The starting design was a nanobody, a single antibody domain of 124 residues, set against a MoaD/ThiS family protein from Algoriphagus.

Target sequence: MPHTIHIKAFGMVAETIGSDSLEMENPGSSEALKQQLFKQFPGLKSMKFSLALDKKMIQSDTDISQGKEIALLPPFSGG

Starting nanobody: QVQLQESGGGLVQAGGSLRLSCAASEHITNIEVAGWFRQAPGKEREFVAAITVEFSIRYYADSVKGRFTISRDNAKRTQYLQMSSLKPEDTAVYYCAASTENINVHRREDYGYWGQGTQVTVSS

A model of the two together, with the target as the first chain:
Amino acid sequence: MPHTIHIKAFGMVAETIGSDSLEMENPGSSEALKQQLFKQFPGLKSMKFSLALDKKMIQSDTDISQGKEIALLPPFSGG
Amino acid sequence: QVQLQESGGGLVQAGGSLRLSCAASEHITNIEVAGWFRQAPGKEREFVAAITVEFSIRYYADSVKGRFTISRDNAKRTQYLQMSSLKPEDTAVYYCAASTENINVHRREDYGYWGQGTQVTVSS
Repeated sequence: MPHTIHIKAFGMVAETIGSDSLEMENPGSSEALKQQLFKQFPGLKSMKFSLALDKKMIQSDTDISQGKEIALLPPFSGG
Repeated sequence: QVQLQESGGGLVQAGGSLRLSCAASEHITNIEVAGWFRQAPGKEREFVAAITVEFSIRYYADSVKGRFTISRDNAKRTQYLQMSSLKPEDTAVYYCAASTENINVHRREDYGYWGQGTQVTVSS
């Protein structure tokens, strides 16, 4: 079972994070993941971006415990 | 004054493994990012891997993904680089680095603390 989840970031999200790719321990839910990212990268708190779990868009707090990859997509769908 | 101290370098055959360690002086307060860079002869120092202290967010250069693993024991103030499936191209002096600020982990200029380096030589 994956204990790690991969994060891909695009556009202004990647610029704010300073990378287009990182790994973190999978916190189990998409809301927990967002809160950890907001604490680590405060600049994300003022941005709107969407999440895709294993290439499928998610709109609300979602169980990601079995997921392998989260994409952080800026609002212009640049990526 | 030595503030970061690397160890674990050496000579290893291709396909082999090494584990590098880097201990940080207790005088460096509030380390937030720990990183590893390397420099081969005639090349610039390049990013290898980094880990953030609070959430253990890990970053890897594309050339080492799947082969190298960064970790940190926060209680021991020690970061590690586990290197596996080593190639001759991995031959370099490896430097540990640290920042007390949240930074762009890929930019060597953003790290305020550096070790003296340890040689890793991978023979074919």

Residues are numbered sequentially along each chain, without an antibody numbering scheme. All structures and effects on binding described here were computed, and however reasonable they seem, none was measured.

The nanobody met the target mainly through CDR2. Its Thr52, Glu54 and Phe55 lay against a target helix bearing Gln36, Lys39 and Gln40, while Ile57, Arg58 and Tyr59 followed the target strand containing Leu22 and Glu23. Framework residues Tyr60 and Lys65 touched the same strand, at Glu23 and Ser21. From CDR3, Asn102 reached target Gln40, and His106 reached the loop at Gly18 and Ser19. Each mutant was compared with its parent, the best design up to that point, and all substitutions were in the nanobody.

The first mutant combined R58N and N102K. Arg58 had formed a main-chain hydrogen bond with the backbone of target Glu23, and Asn102 had hydrogen-bonded to both the backbone and side chain of target Gln40. Predicted affinity was far lower than the parent's, and no reliable pose emerged. Asparagine can make the same backbone bond as arginine, so any harm at position 58 probably involved the side chain, but the two substitutions could not be separated.

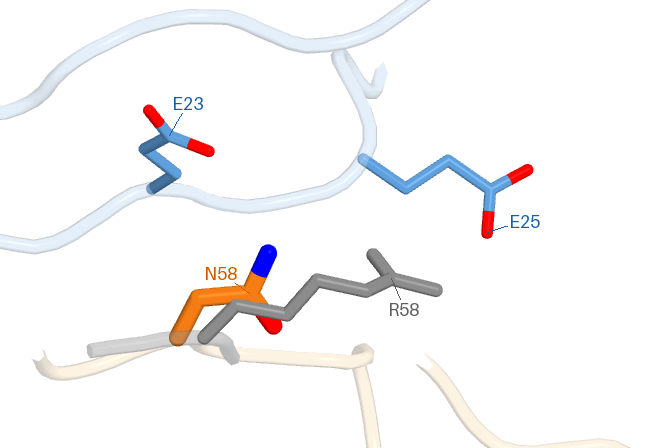
R58N beside target Glu23 and Glu25, with the old side chain in gray, the new one in orange and target residues in blue. In every panel, a dashed line is a polar contact in that particular model; only those that persist from model to model count as bonds in the text.

Next, I57L was paired with R58G. Ile57 had rested against target Leu22, Gln40 and Phe41, next to the backbone link made by Arg58. This mutant came out far behind in the prediction and could not be placed with confidence. Glycine may have loosened the paired backbone, or leucine's different branching may have fitted poorly.

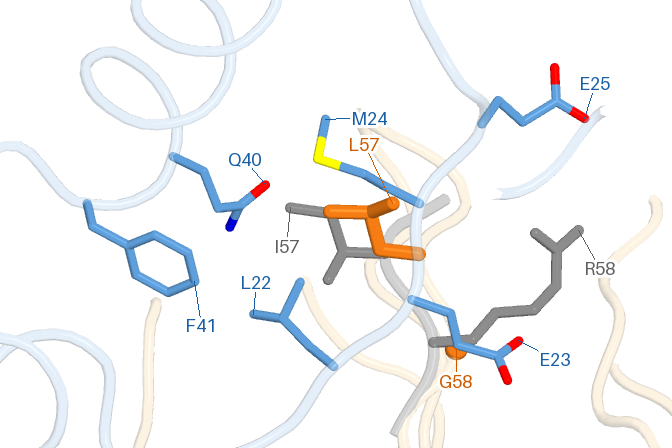
I57L and R58G, laid onto the parent's pose, near target Leu22, Glu23, Gln40 and Phe41.

E32D shortened an acidic CDR1 residue that had no lasting contact with the target. The mutant scored about level with the parent. Asp32 stayed out of contact too, so the interface presumably had little to gain or lose.

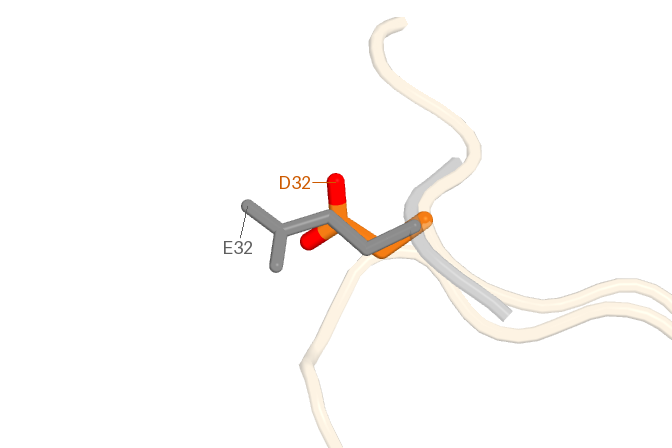
E32D, with no target residue near enough to be drawn.

E54H and N104L were made together. Glu54 had formed a salt bridge with target Lys39, whereas Asn104 only grazed Gly18. Predicted affinity was essentially unchanged. His54 brushed target Gln40, Leu104 brushed Ile17 and Gly18, and the nanobody's His106 no longer packed on Ser19. The salt bridge seemed dispensable, as often happens where water competes for charged groups.

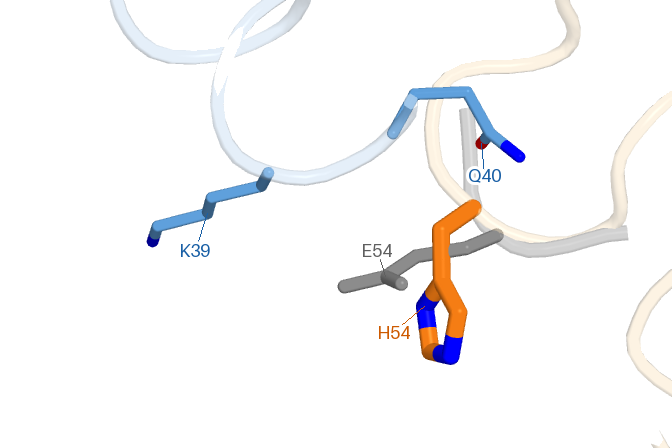
E54H near target Lys39 and Gln40.

I57V removed one carbon from the side chain lying against target Leu22, Gln40 and Phe41. It scored below the parent, and its pose was uncertain. Valine keeps isoleucine's branching but has less reach, so it probably left this largely hydrophobic patch underfilled.

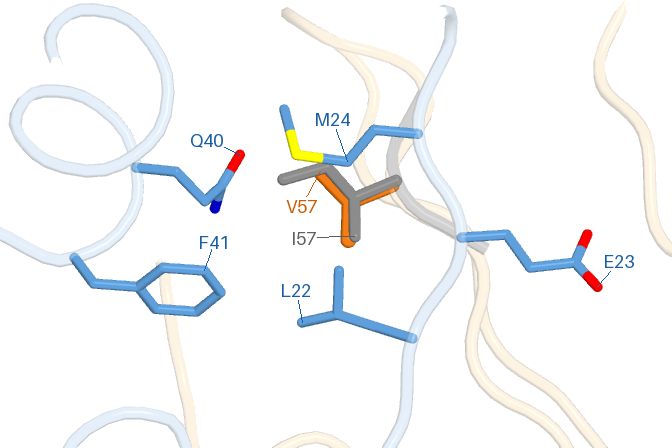
I57V with target Leu22, Met24, Gln40 and Phe41.

The following mutant carried F55L and H106Y. Phe55 had leaned on target Gln36 and Lys39, and His106 had bonded to the Gly18 backbone while touching Ser19. The prediction put it roughly even with the parent, which remained the starting design. Leu55 packed against Lys39 and Gln40, and Tyr106 both touched and hydrogen-bonded to Ser19, although Asn102 lost its bond to the Gln40 side chain. One set of contacts appeared to stand in for another.

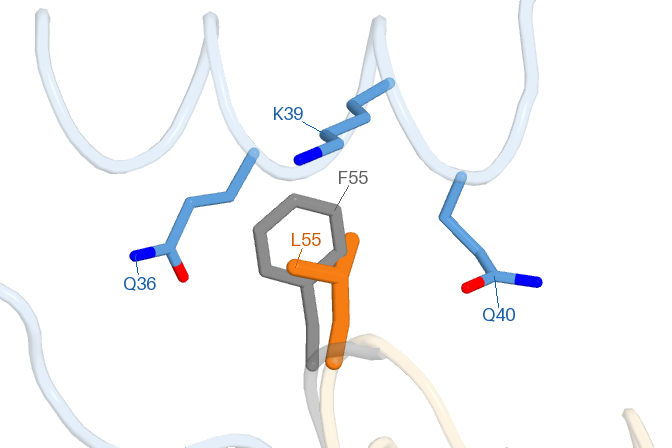
F55L alongside target Gln36, Lys39 and Gln40.

I57F was then combined with N102K, replacing the isoleucine over target Leu22, Gln40 and Phe41 and the asparagine bonded to Gln40. Predicted affinity was much higher, and this mutant became the parent. Phe57 kept the old contacts and extended to Met24, Gln36 and Leu37, spanning the target's strand and helix. Lys102 simply lay against Gln40. Burial of the larger ring was the likeliest source of the gain, although the pairing left that unproven.

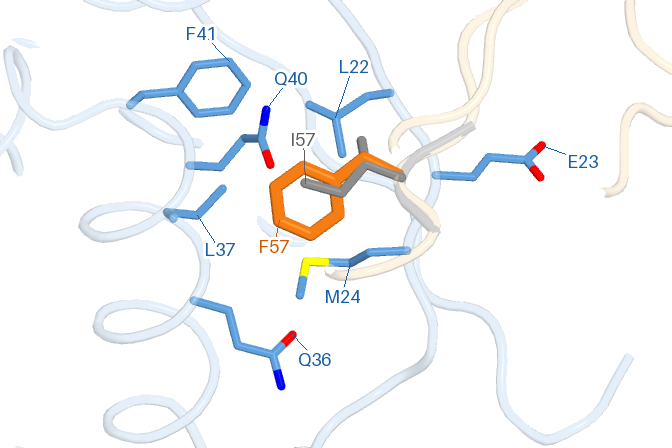
I57F among target Leu22, Met24, Gln36, Leu37, Gln40 and Phe41.

On this background came F55T and H106Q. Phe55 still lay on target Gln36 and Lys39, and His106 now packed on Ser19 and hydrogen-bonded to it. The mutant came out ahead in the prediction, and both substitutions were carried forward. Thr55 packed against Lys39 and Gln40 and added a hydrogen bond to Gln40, while Gln106 only skimmed Gly18 and Ser19. Phe57 now also reached target Ile7, and Lys102 eased away from Gln40. Threonine may have suited the polar helix surface and let the ring settle deeper, but its share of the gain was not isolated.

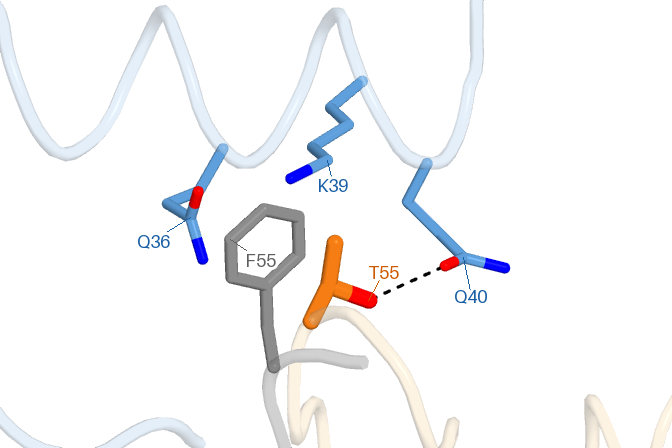
F55T beside target Gln36, Lys39 and Gln40.

T52Y and K102Y placed tyrosines at two positions near target Gln40, which Thr52 had packed against and Lys102 had only lightly touched. The mutant scored far below the parent and gave no dependable pose. Two large rings may have crowded this end of the helix, though either alone could have been responsible.

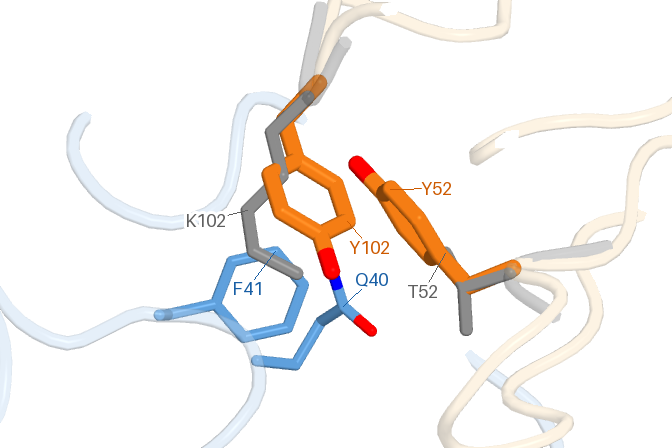
T52Y and K102Y near target Gln40 and Phe41.

T52W was tried with S56Q. Thr52 had contacted target Gln40, while Ser56 sat at the fringe of Glu23 and Met24. Predicted affinity was lower. Trp52 spread over Leu22, Gln40 and Phe41, Gln56 scarcely met Glu23, and the nanobody's Tyr59 shifted from Leu22 to Ser21. Tryptophan may have intruded on a surface already served by its neighbors, so that its added contacts came at their expense.

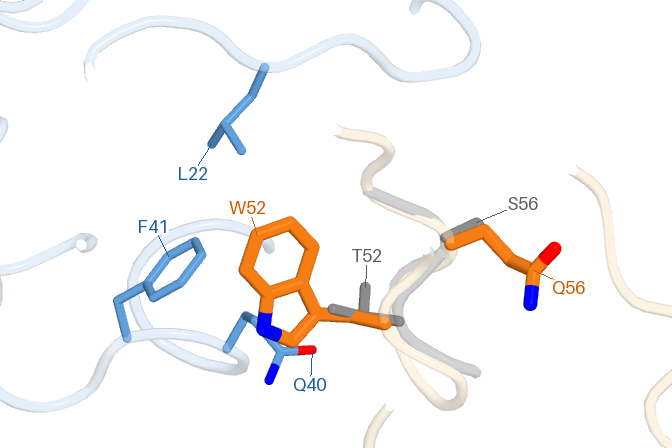
T52W and S56Q with target Leu22, Gln40 and Phe41.

Another mutant joined S56G to R58N. Ser56 had little contact, but in this parent Arg58 supplemented its backbone bond with a salt bridge to target Glu23 and a hydrogen bond to Thr4. The prediction left the mutant far behind, with no trustworthy pose. Asparagine lacks the length and charge to serve this acidic stretch, a plausible cause, though glycine could also have made the loop too flexible.

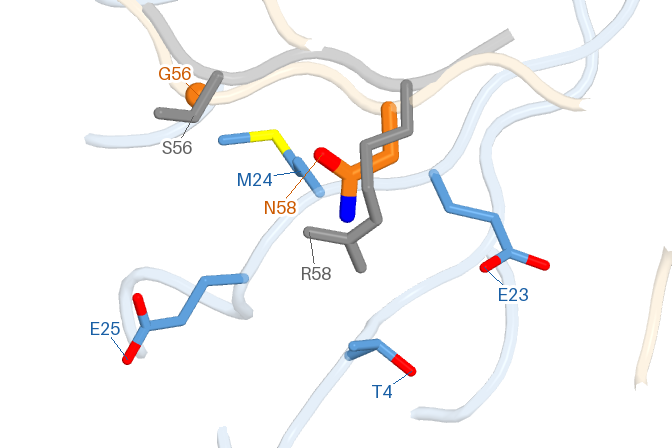
S56G and R58N near target Thr4, Glu23, Met24 and Glu25.

E54Q by itself removed the charge that paired with target Lys39, with little change in size. Predicted affinity stayed about the same. Gln54 made only glancing contact with Lys39, which supported the view that the salt bridge contributed little.

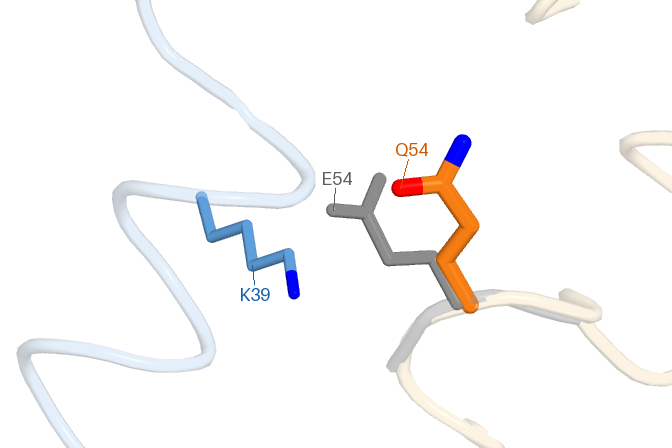
E54Q next to target Lys39.

T55S deleted the methyl group of the threonine that packed on target Lys39 and Gln40 and hydrogen-bonded to Gln40. This mutant scored far below the parent. Despite keeping a hydroxyl, Ser55 lost those interactions and merely grazed Gln36. The methyl group probably supplied packing and held the hydroxyl in position.

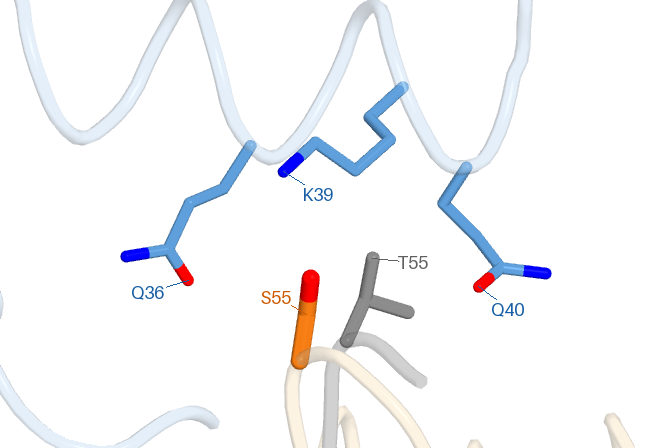
T55S with target Gln36, Lys39 and Gln40.

T55G removed the same side chain altogether from its place against target Lys39 and Gln40. Predicted affinity was much lower. Gly55 made only faint contact with Met24 and Glu25, and Phe57 lost its packing on target Ile7 and Phe41. Since phenylalanine, leucine and threonine had all been accommodated, position 55 seemed to need enough bulk to brace the loop against the helix.

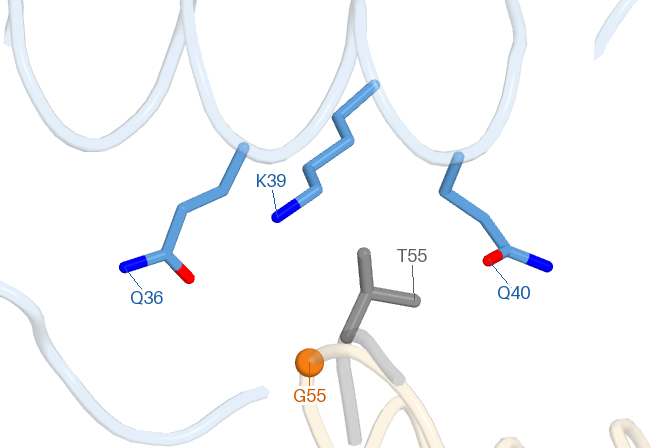
T55G with target Gln36, Lys39 and Gln40.

Y59F took the hydroxyl from a tyrosine that lay on target Ser19 and Leu22 and hydrogen-bonded to the backbone of Ile17. The mutant came out ahead in the prediction and became the new parent. Phe59 retained the ring's packing, and Lys102 settled back against target Gln40. The contacts did not clearly explain the gain; perhaps the lost bond had not repaid the cost of stripping water from the hydroxyl.

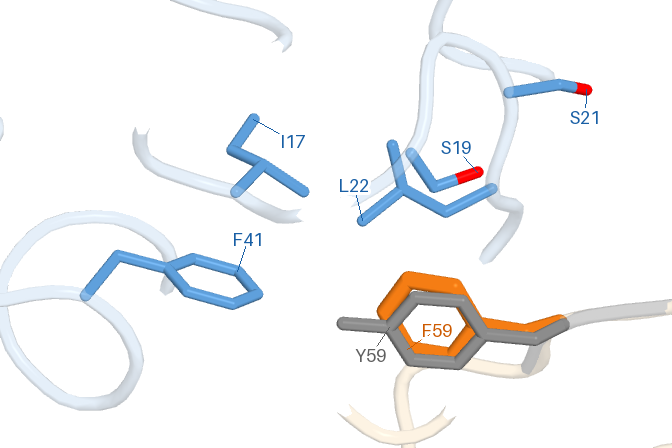
Y59F among target Ile17, Ser19, Ser21, Leu22 and Phe41.

T52H put an imidazole ring in place of the threonine touching target Gln40. It scored far below the parent. His52 contacted Gln40 and Phe41, but packing was lost between Phe57 and target Ile7, Arg58 and Glu23, and Lys102 and Gln40. A ring here seemed to disturb the surrounding interface, although size alone could not explain the severity, since the tryptophan mutant had suffered less.

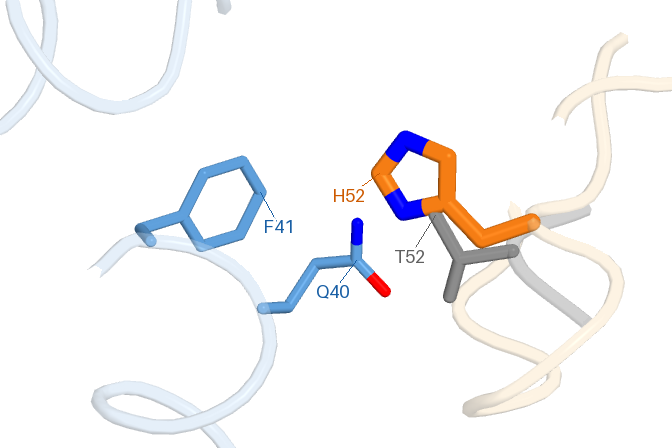
T52H beside target Gln40 and Phe41.

E54Y and K102N replaced the glutamate paired with target Lys39 and the lysine resting on Gln40. Predicted affinity hardly moved, and the parent was retained. Tyr54 only brushed Lys39, while Asn102 recovered its original hydrogen bonds to Gln40. That asparagine could return at no apparent cost suggested that Phe57, more than Lys102, had driven their joint gain.

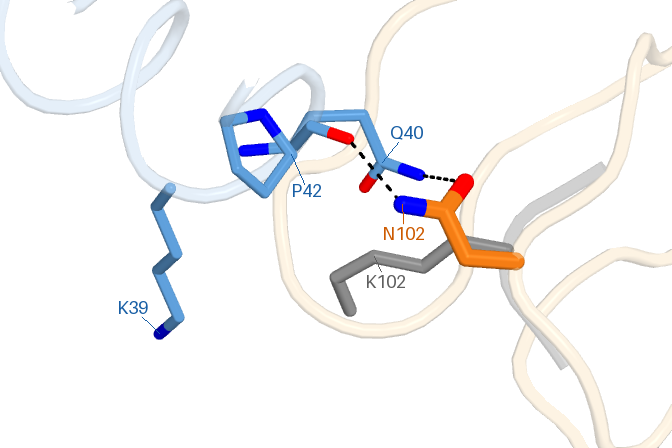
K102N near target Lys39, Gln40 and Pro42.

F57K and F59L exchanged two aromatic residues. Phe57 had filled the hollow lined by target Ile7, Leu22, Met24, Gln36, Leu37, Gln40 and Phe41, and Phe59 had covered Ser19 and Leu22. The mutant fell far behind in the prediction, and no convincing pose was found. Burying a lysine charge among hydrophobic residues was probably costly, and the smaller leucine may have added to the loss.

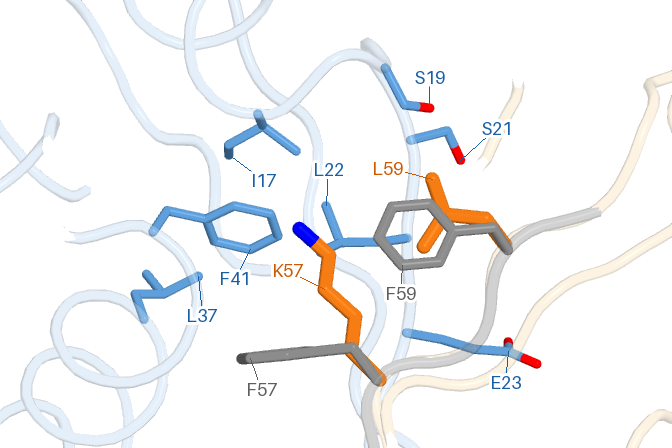
F57K and F59L, laid onto the parent's pose, near target Ser19, Leu22, Leu37 and Phe41.

The best design overall was therefore the Y59F mutant, which differed from the start by F55T, I57F, Y59F, N102K and H106Q. Its predicted affinity was far higher than the starting design's, and its interface was modelled with confidence. In that model, Arg58 formed salt bridges with both Glu23 and Glu25 of the target, and Gln106 hydrogen-bonded to Ser19.

Final nanobody: QVQLQESGGGLVQAGGSLRLSCAASEHITNIEVAGWFRQAPGKEREFVAAITVETSFRFYADSVKGRFTISRDNAKRTQYLQMSSLKPEDTAVYYCAASTEKINVQRREDYGYWGQGTQVTVSS

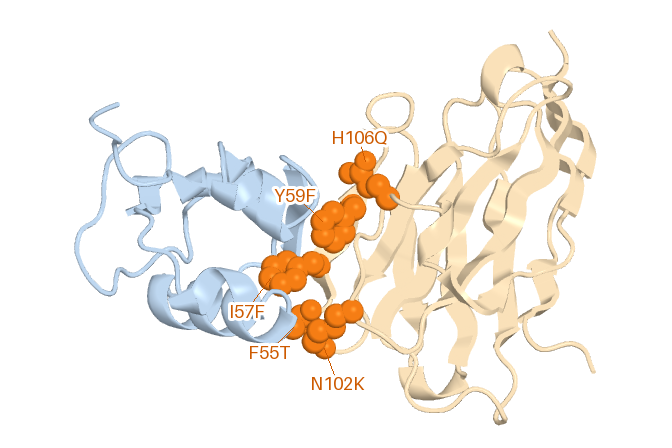
The whole final complex, with the target in pale blue, the nanobody in pale orange and the side chains that differ from the start as orange spheres.

Against this target, the predictions favored an interface carried by CDR2. At its center was phenylalanine at nanobody position 57, filling the hydrophobic hollow between the target's strand and helix, with a second phenylalanine at 59 over target Ser19 and Leu22. Threonine suited position 55, where it both packed and hydrogen-bonded against the helix, and a compact threonine suited 52. Arginine at 58 complemented target Glu23 and Glu25; every mutant lacking it fared far worse, though it was never changed alone. Positions 54, 102 and 106 accepted more than one kind of side chain. The predictions argued against rings at 52, serine or glycine at 55, and a smaller or charged residue at 57.